# Minibinder design against a MarR family DNA-binding transcriptional regulator from Lactonifactor

Target sequence (possibly a single domain): MEEQDTLDNNLQRMLLRISHLYFTKIYQQMDGIGIHPGQIPIIKLLGYKGELSQKEISQSLHIKPPTVAVSIKRLEKSGLIERKPDARDQRVTRVSLTEKGYHIYRTAMKQIQNNEKILFQGFTESEKCLFARFFKQIEENLERLPVDDTIKTDFMCGKE

Starting binder sequence: RKKLDPDELEENIAFFLDLFADLLGVSEEISRRRYRRIKALFAASMYPFFKEEFGVSKEEFLSTLFQ

Folding the sequences together gives this model.
């Protein structure tokens, strides 16, 4: 059964276009702050959690340890983080934001917060509530999409 | 010039996936199954962006995202 080019199909395309434009703008904004956008998740995580080991960063962000190590060295050279030995195990390196790093963190978070205000300009409070209900319904519908957990092996190349 | 090495690709994927999840209102404490479904939606939505902006192949993108 073939589905026509419908309002539902047009809405899905609009969601994808909005997502693409949003991500393009955010990437450009983070690049303009003077930090490589790919390093923002580490800055954000440390700003939220305070102090973490490199292993904890890797686990939290699902980034391989060698990649985290490269990012940490770059951030340290930029003066955005500092490293110190763990008080209990000197072989473990603890990472935290410097004063300059917290400034970058706050700037990035403020920019994202300001974007949210701009994104929803022109909506009443009722319309924003309805929009939130639309997203919640879409999320619930996505949870119901058929996924065969017993798909023959190749999709489950080991883990996750 | 747009080519990312594997570390940069992984970092950028983490960056955009985090933003994608925030947009959907997904909490940081979600099940592994639900997180995998969000990755699948992200892949469908964002591979064209990564191809256009970074020149990555679909194979590179998917293998990094689902590793």
């Amino acid at each position: 059964m073939e589905e026509q080019d419908t309002l539902d199909n047009n809405l899905q395309r609009m969601l994808l276009r909005i997502s693409h434009l949003y991500f393009t703008k955010i990437y450009q904004q983070m690049d303009g702050i003077g930090i490589h956008p790919g390093q923002i998740p580490i800055i954000k995580l440390l700003g939220y959690k305070g102090e973490l080991s490199q292993k904890e960063i890797s686990q939290s962000l699902h980034i391989k340890p060698p990649t985290v190590a490269v990012s940490i060295k770059r951030l340290e050279k930029s003066g955005l983080i500092e490293r110190k030995p763990d008080a209990r195990d000197q072989r473990v390196t603890r990472v935290s934001l410097t004063e300059k790093g917290y400034h970058i963190y706050r700037t990035a978070m403020k920019q994202i917060q300001n974007n949210e205000k701009i994104l929803f300009q022109g909506f009443t409070e009722s319309e924003k509530c309805l929009f939130a209900r639309f997203f919640k319904q879409i999320e619930e519908n996505l949870e119901r999409l058929p996924v065969d957990d017993t798909i023959k092996t190749d999709f489950m190349c080991g883990k996750e | 010039r747009k080519k990312l090495d594997p570390d940069e690709l992984e970092e950028n994927i983490a960056f955009f996936l985090d933003l994608f999840a925030d947009l959907l209102g997904v909490s940081e404490e979600i099940s592994r199954r639900r997180y995998r479904r969000i990755k699948a939606l992200f892949a469908a939505s964002m591979y064209p962006f990564f191809k256009e902006e970074f020149g990555v192949s679909k194979e590179e993108f998917l293998s990094t995202l689902f590793q």

However plausible, the structures and binding effects described here are computed predictions, not measurements.

## 1. Binder position 35

The first variant changes tyrosine 35 to tryptophan in helix 2, where the tyrosine rests against target His62. Predicted binding is essentially unchanged, so the starting sequence remains the working design. Tryptophan meets the same histidine, and its larger ring apparently adds little.

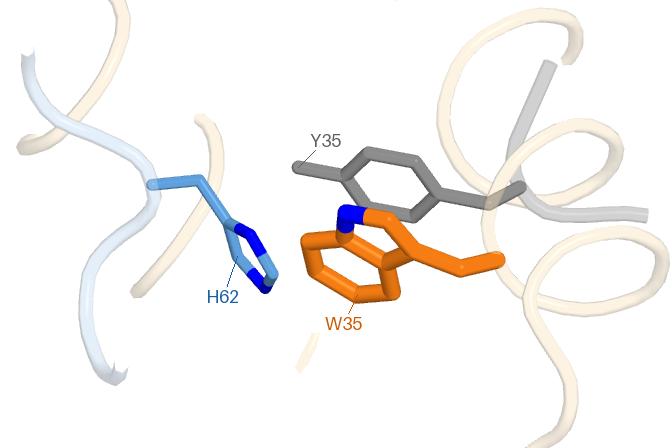
Tyrosine 35 (gray, old) to tryptophan (orange, new), with target His62 (blue). Dashes in these pictures mark polar contacts in a single prediction; the discussion ignores those that don't recur across predictions.

## 2. Binder position 15

In helix 1, phenylalanine 15 to tyrosine adds a hydroxyl to a ring nestled among target Ile26, Tyr27, Met30, Pro37, Ile40 and Pro41. This is predicted to impair binding and is dropped. The variant cannot be placed reliably on the target, but burying a polar group in this largely hydrophobic pocket may be costly.

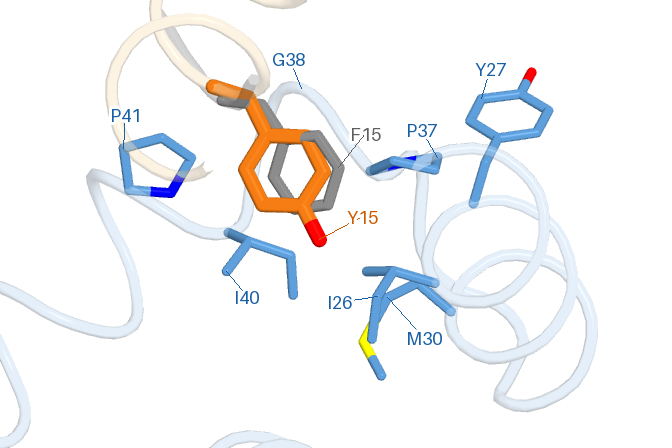
Phenylalanine 15 to tyrosine, with target Ile26, Tyr27, Met30, Pro37, Ile40 and Pro41.

## 3. Binder positions 44 and 48

This variant combines alanine 44 to proline with proline 48 to glutamate, at helix 2 positions lacking consistent target contacts. The pair is predicted to improve binding and enters the working design.

Pro44 lies against target Leu16 and Phe155, while Glu48 grazes target His20. The binder shifts: its Asp5, Asn12 and Phe20 gain contacts with target Arg74, Gly38 and Tyr22, respectively, while its Phe15, Leu19 and Phe49 lose some packing. Relocating the proline may reshape the helix for a closer fit, though neither substitution can be credited alone.

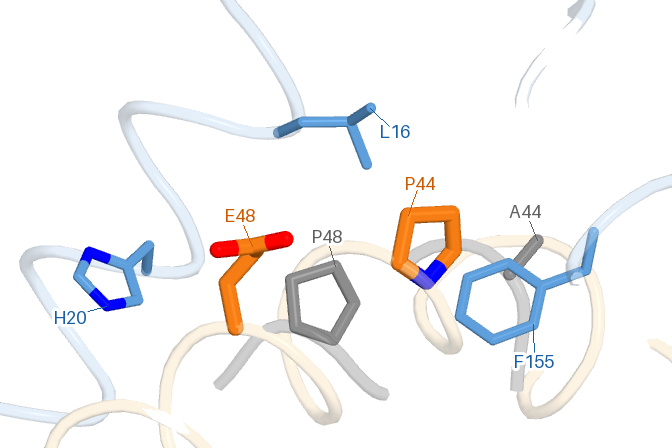
Alanine 44 to proline and proline 48 to glutamate, with target Leu16, His20 and Phe155.

## 4. Binder positions 15 and 31

Phenylalanine 15 to tyrosine returns alongside serine 31 to threonine. The phenylalanine now touches target Ile26, Met30, Pro37, Ile40 and Pro41; the serine, in a loop, has no stable partner. The combination is predicted to impair binding and is discarded. Tyr15 exchanges target Met30 for Phe23, and Thr31 stays unengaged. As in variant 2, the hydroxyl probably suits the pocket poorly.

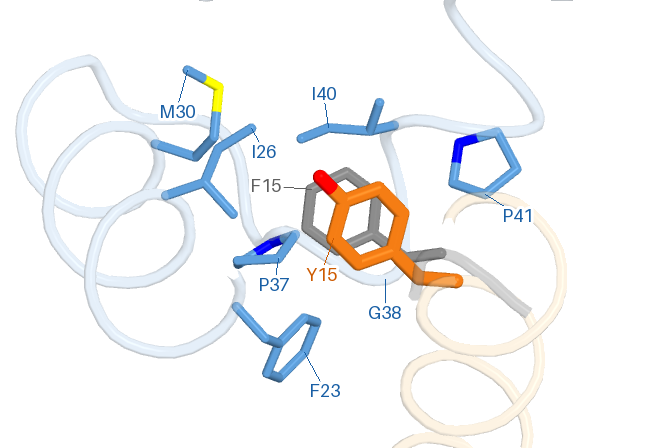
Phenylalanine 15 to tyrosine, with target Phe23, Ile26, Met30, Pro37, Ile40 and Pro41.

## 5. Binder positions 12 and 62

Asparagine 12 to glycine (helix 1) accompanies leucine 62 to glutamate (helix 3). The asparagine hydrogen-bonds to the backbone of target Gly38, and the leucine contacts target Phe155 and Met156. Predicted to impair binding, the pair is set aside. Gly12 only brushes target Gly38, and Glu62 disengages. The lost hydrogen bond, glycine's flexibility or a charge facing nonpolar residues could each contribute.

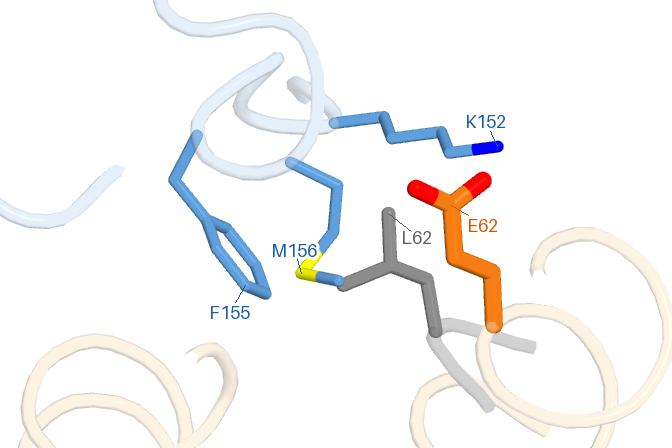
Leucine 62 to glutamate, with target Lys152, Phe155 and Met156.

## 6. Binder positions 37 and 58

The substitutions are arginine 37 to tyrosine (helix 2) and lysine 58 to tryptophan (helix 3). The arginine lies along target Leu142 and forms a salt bridge with Glu143; the lysine touches target Phe155 and Met156. Together they are predicted to impair binding severely, and neither is kept. No reliable pose emerges to explain this, though rigid aromatic rings may be poor replacements for flexible, positively charged side chains.

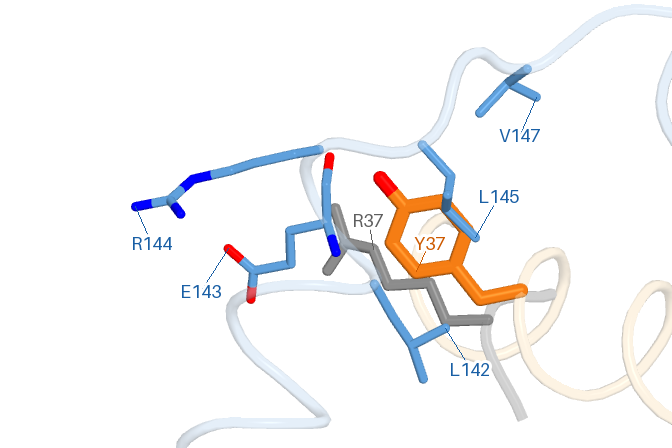
Arginine 37 to tyrosine, overlaid on the working design's pose, with target Leu142, Glu143, Leu145 and Val147.

## 7. Binder position 14

Alanine 14 to valine enlarges a helix 1 residue that touches target Ile63. The substitution is predicted to improve binding and is carried forward. Val14 reaches target Pro41 as well as Ile63, suggesting that its branched side chain fills spare hydrophobic space between them.

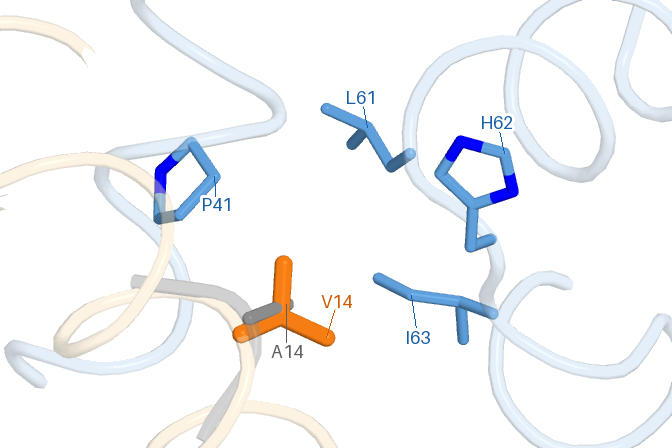
Alanine 14 to valine, with target Pro41, Leu61, His62 and Ile63.

## 8. Binder positions 18 and 38

Aspartate 18 to glutamine (helix 1) comes with isoleucine 38 to leucine (helix 2). The aspartate forms a salt bridge with target Lys44, and the isoleucine skims target Leu142. This variant is predicted to improve binding and becomes the working design.

Gln18 trades the salt bridge for packing against target Pro41, Leu38 remains peripheral, and binder Arg37 gains contact with target Val147. Both new residues generally favor helices more than their predecessors, which may help, but their contributions cannot be separated.

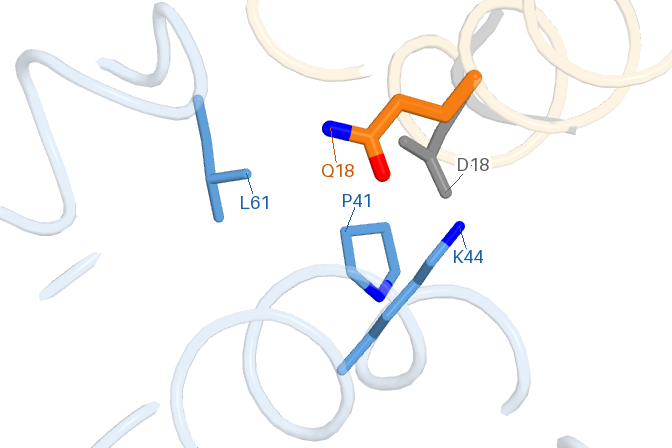
Aspartate 18 to glutamine, with target Pro41, Lys44 and Leu61.

## 9. Binder positions 35 and 45

Tyrosine 35 to phenylalanine and serine 45 to alanine remove hydroxyls from helix 2. The tyrosine contacts target His62; the serine touches target Leu16 and His20 and hydrogen-bonds to Ser19. Predicted binding holds about level, and the working design stands. Phe35 keeps its histidine partner, while Ala45 retains only target Leu16. The contacts do not explain why the lost hydrogen bond has no apparent cost.

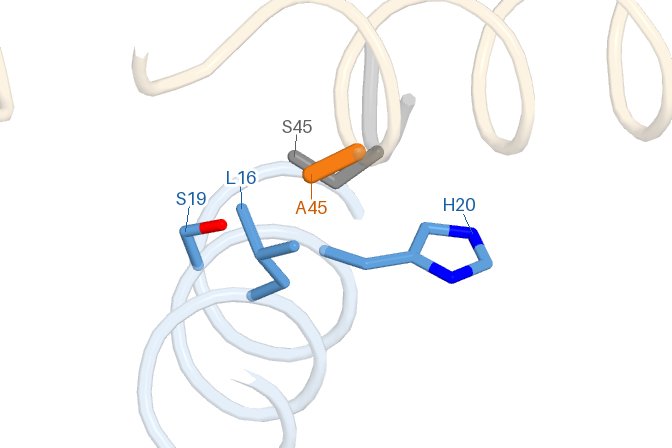
Serine 45 to alanine, with target Leu16, Ser19 and His20.

## 10. Binder positions 35 and 40

Here tyrosine 35 to phenylalanine is paired with alanine 40 to leucine, also in helix 2. The original residues touch target His62 and Ile151, respectively. Little change in binding is predicted, and neither substitution is adopted. Phe35 preserves its contact, whereas Leu40 finds no lasting partner, so its added hydrophobic surface seems to go unused.

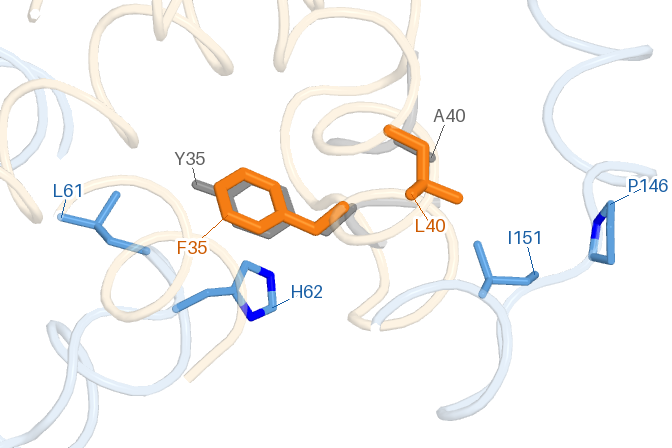
Tyrosine 35 to phenylalanine and alanine 40 to leucine, with target His62 and Ile151.

## 11. Binder positions 30 and 62

Isoleucine 30 to valine shortens a loop residue grazing target His62, and leucine 62 to isoleucine reshapes one against target Phe155 and Met156. Binding is predicted to stay much the same, leaving the working design in place. Val30 remains marginal, while Ile62 keeps both partners and adds target Lys152. Preserving hydrophobic character probably accounts for the tolerance.

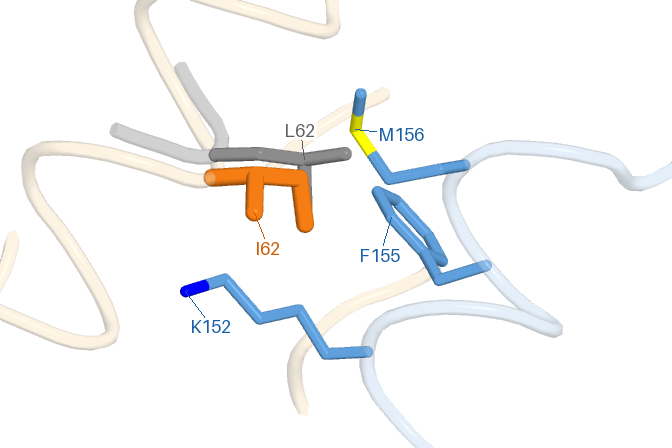
Leucine 62 to isoleucine, with target Lys152, Phe155 and Met156.

## 12. Binder position 45

Serine 45 to alanine now appears alone, replacing the residue that contacts target Leu16, Ser19 and His20. It is predicted to impair binding and is not retained. Ala45 makes only glancing contact with target Leu16, Ser19 and Phe23. Losing the hydrogen bond to Ser19 may matter, although variant 9 suggests that the cost depends on context.

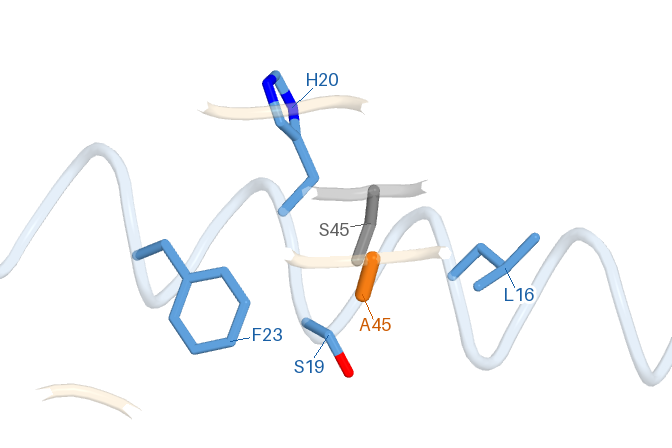
Serine 45 to alanine, with target Leu16, Ser19, His20 and Phe23.

## 13. Binder position 25

Glycine 25 to leucine adds a side chain where a loop just reaches target Glu139. With predicted binding about equal, the working design keeps glycine. Leu25 merely brushes target Phe135 and Glu139, probably too lightly to help.

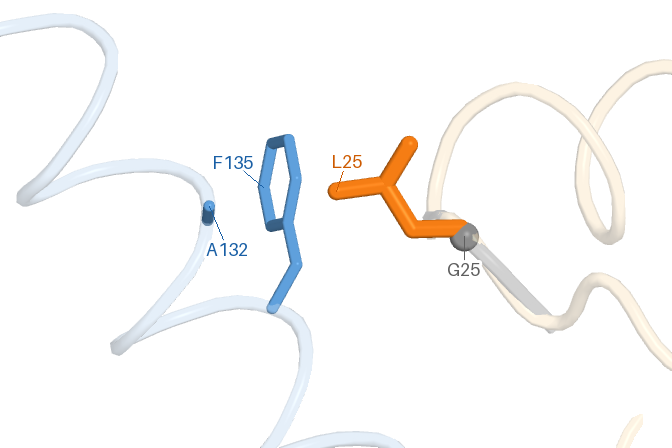
Glycine 25 to leucine, with target Ala132 and Phe135.

## 14. Binder positions 23 and 35

Leucine 23 to phenylalanine (helix 1) joins tyrosine 35 to arginine. The leucine sits against target Tyr22 and Phe120, the tyrosine against target His62. These substitutions are predicted to impair binding and are dropped. On the target, the new phenylalanine leaves Tyr22 and contacts Leu119, Phe120 and Phe135, while the arginine retains His62. Binder Phe15 and Phe16 lose some packing, so the larger ring may disturb helix 1, though the added charge could also be responsible.

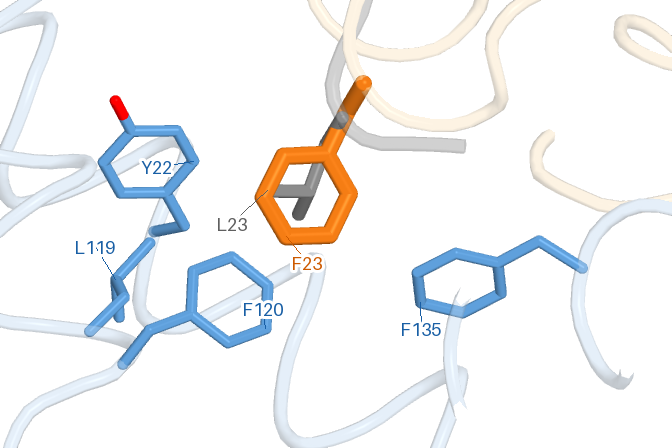
Leucine 23 to phenylalanine, with target Tyr22, Leu119, Phe120 and Phe135.

## 15. Binder positions 26 and 30

Valine 26 to lysine and isoleucine 30 to serine make the loop more polar. The valine rests on target Glu139, and the isoleucine skims target His62. No appreciable effect on binding is predicted, and neither is carried forward. Neither new residue holds a target contact, suggesting that these side chains contribute little.

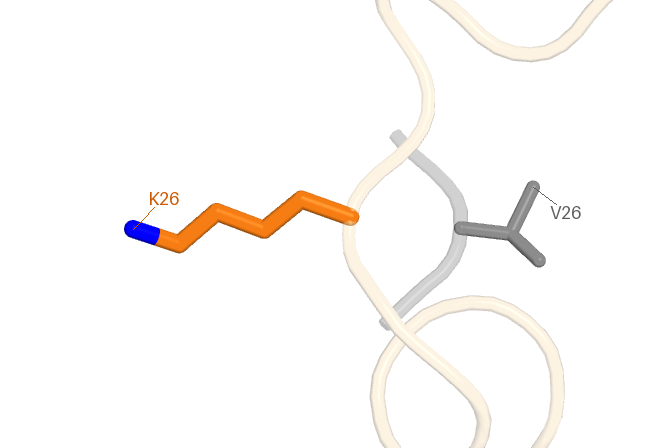
Valine 26 to lysine, with the old binder overlaid on the new pose and no target residue near enough to draw.

## 16. Binder positions 40 and 58

Alanine 40 to tryptophan is combined with lysine 58 to methionine. The alanine touches target Ile151; the lysine lies against target Phe155 and hydrogen-bonds to its backbone. The variant is predicted to impair binding greatly and is discarded. Trp40 meets target Leu145 and Val147, Met58 disengages, and the binder shifts, losing some helix 1 packing. Tryptophan's bulk, the loss of lysine's hydrogen bond, or both may be to blame.

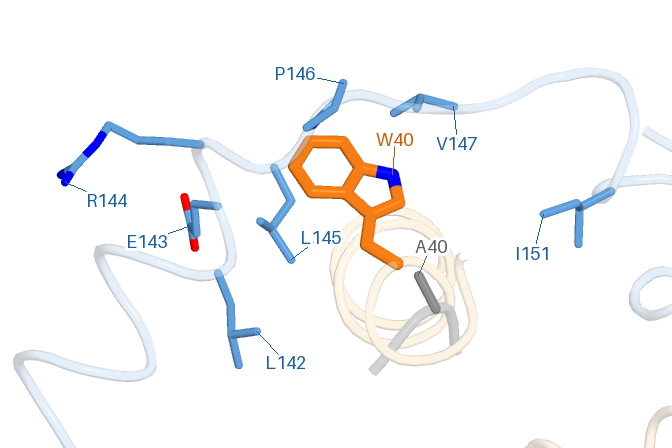
Alanine 40 to tryptophan, with target Leu145, Val147 and Ile151.

## The resulting design and what the target favors

The best design comes from variant 8 and is predicted to improve binding greatly over the start. It carries alanine 14 to valine, aspartate 18 to glutamine, isoleucine 38 to leucine, alanine 44 to proline and proline 48 to glutamate.

Final binder sequence: RKKLDPDELEENIVFFLQLFADLLGVSEEISRRRYRRLKALFAPSMYEFFKEEFGVSKEEFLSTLFQ

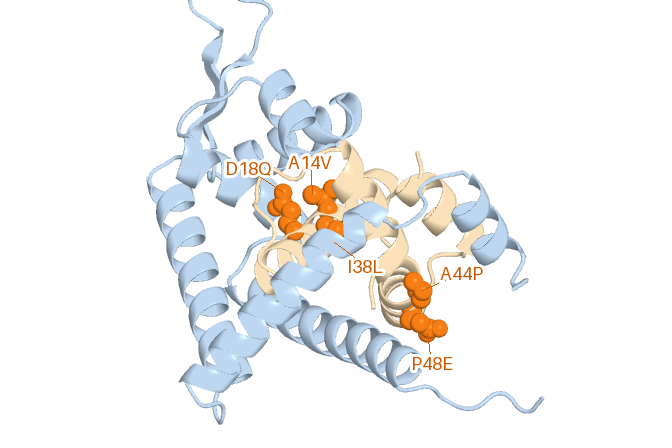
The final complex, with the target pale blue, the binder pale orange and substituted side chains as orange spheres.

In helix 1, the predictions favor hydrophobic side chains that fit closely: Val14 against target Pro41 and Ile63, Phe15 in the pocket around target Ile26 and Ile40, and Phe20 and Leu23 against target Tyr22. Nearby, acidic binder residues Asp5, Glu8 and Glu11 pair with target Arg74.

In helices 2 and 3, they favor Arg37 at target Glu143, Pro44 at target Leu16 and Phe155, Ser45 hydrogen-bonded to target Ser19, and Lys58 and an aliphatic residue 62 beside target Phe155. Binder Pro44 with Glu48, and Gln18 with Leu38, are supported only as pairs. Position 35 accepts different aromatic rings, and loop positions 25, 26 and 30 tolerate the changes tried without gain.

The predictions argue against tyrosine at binder position 15 and, less consistently, alanine at 45. Paired substitutions also suggest caution with glycine at 12, a negative charge at 62, aromatic bulk at 23, 37 or 40, and replacing Lys58.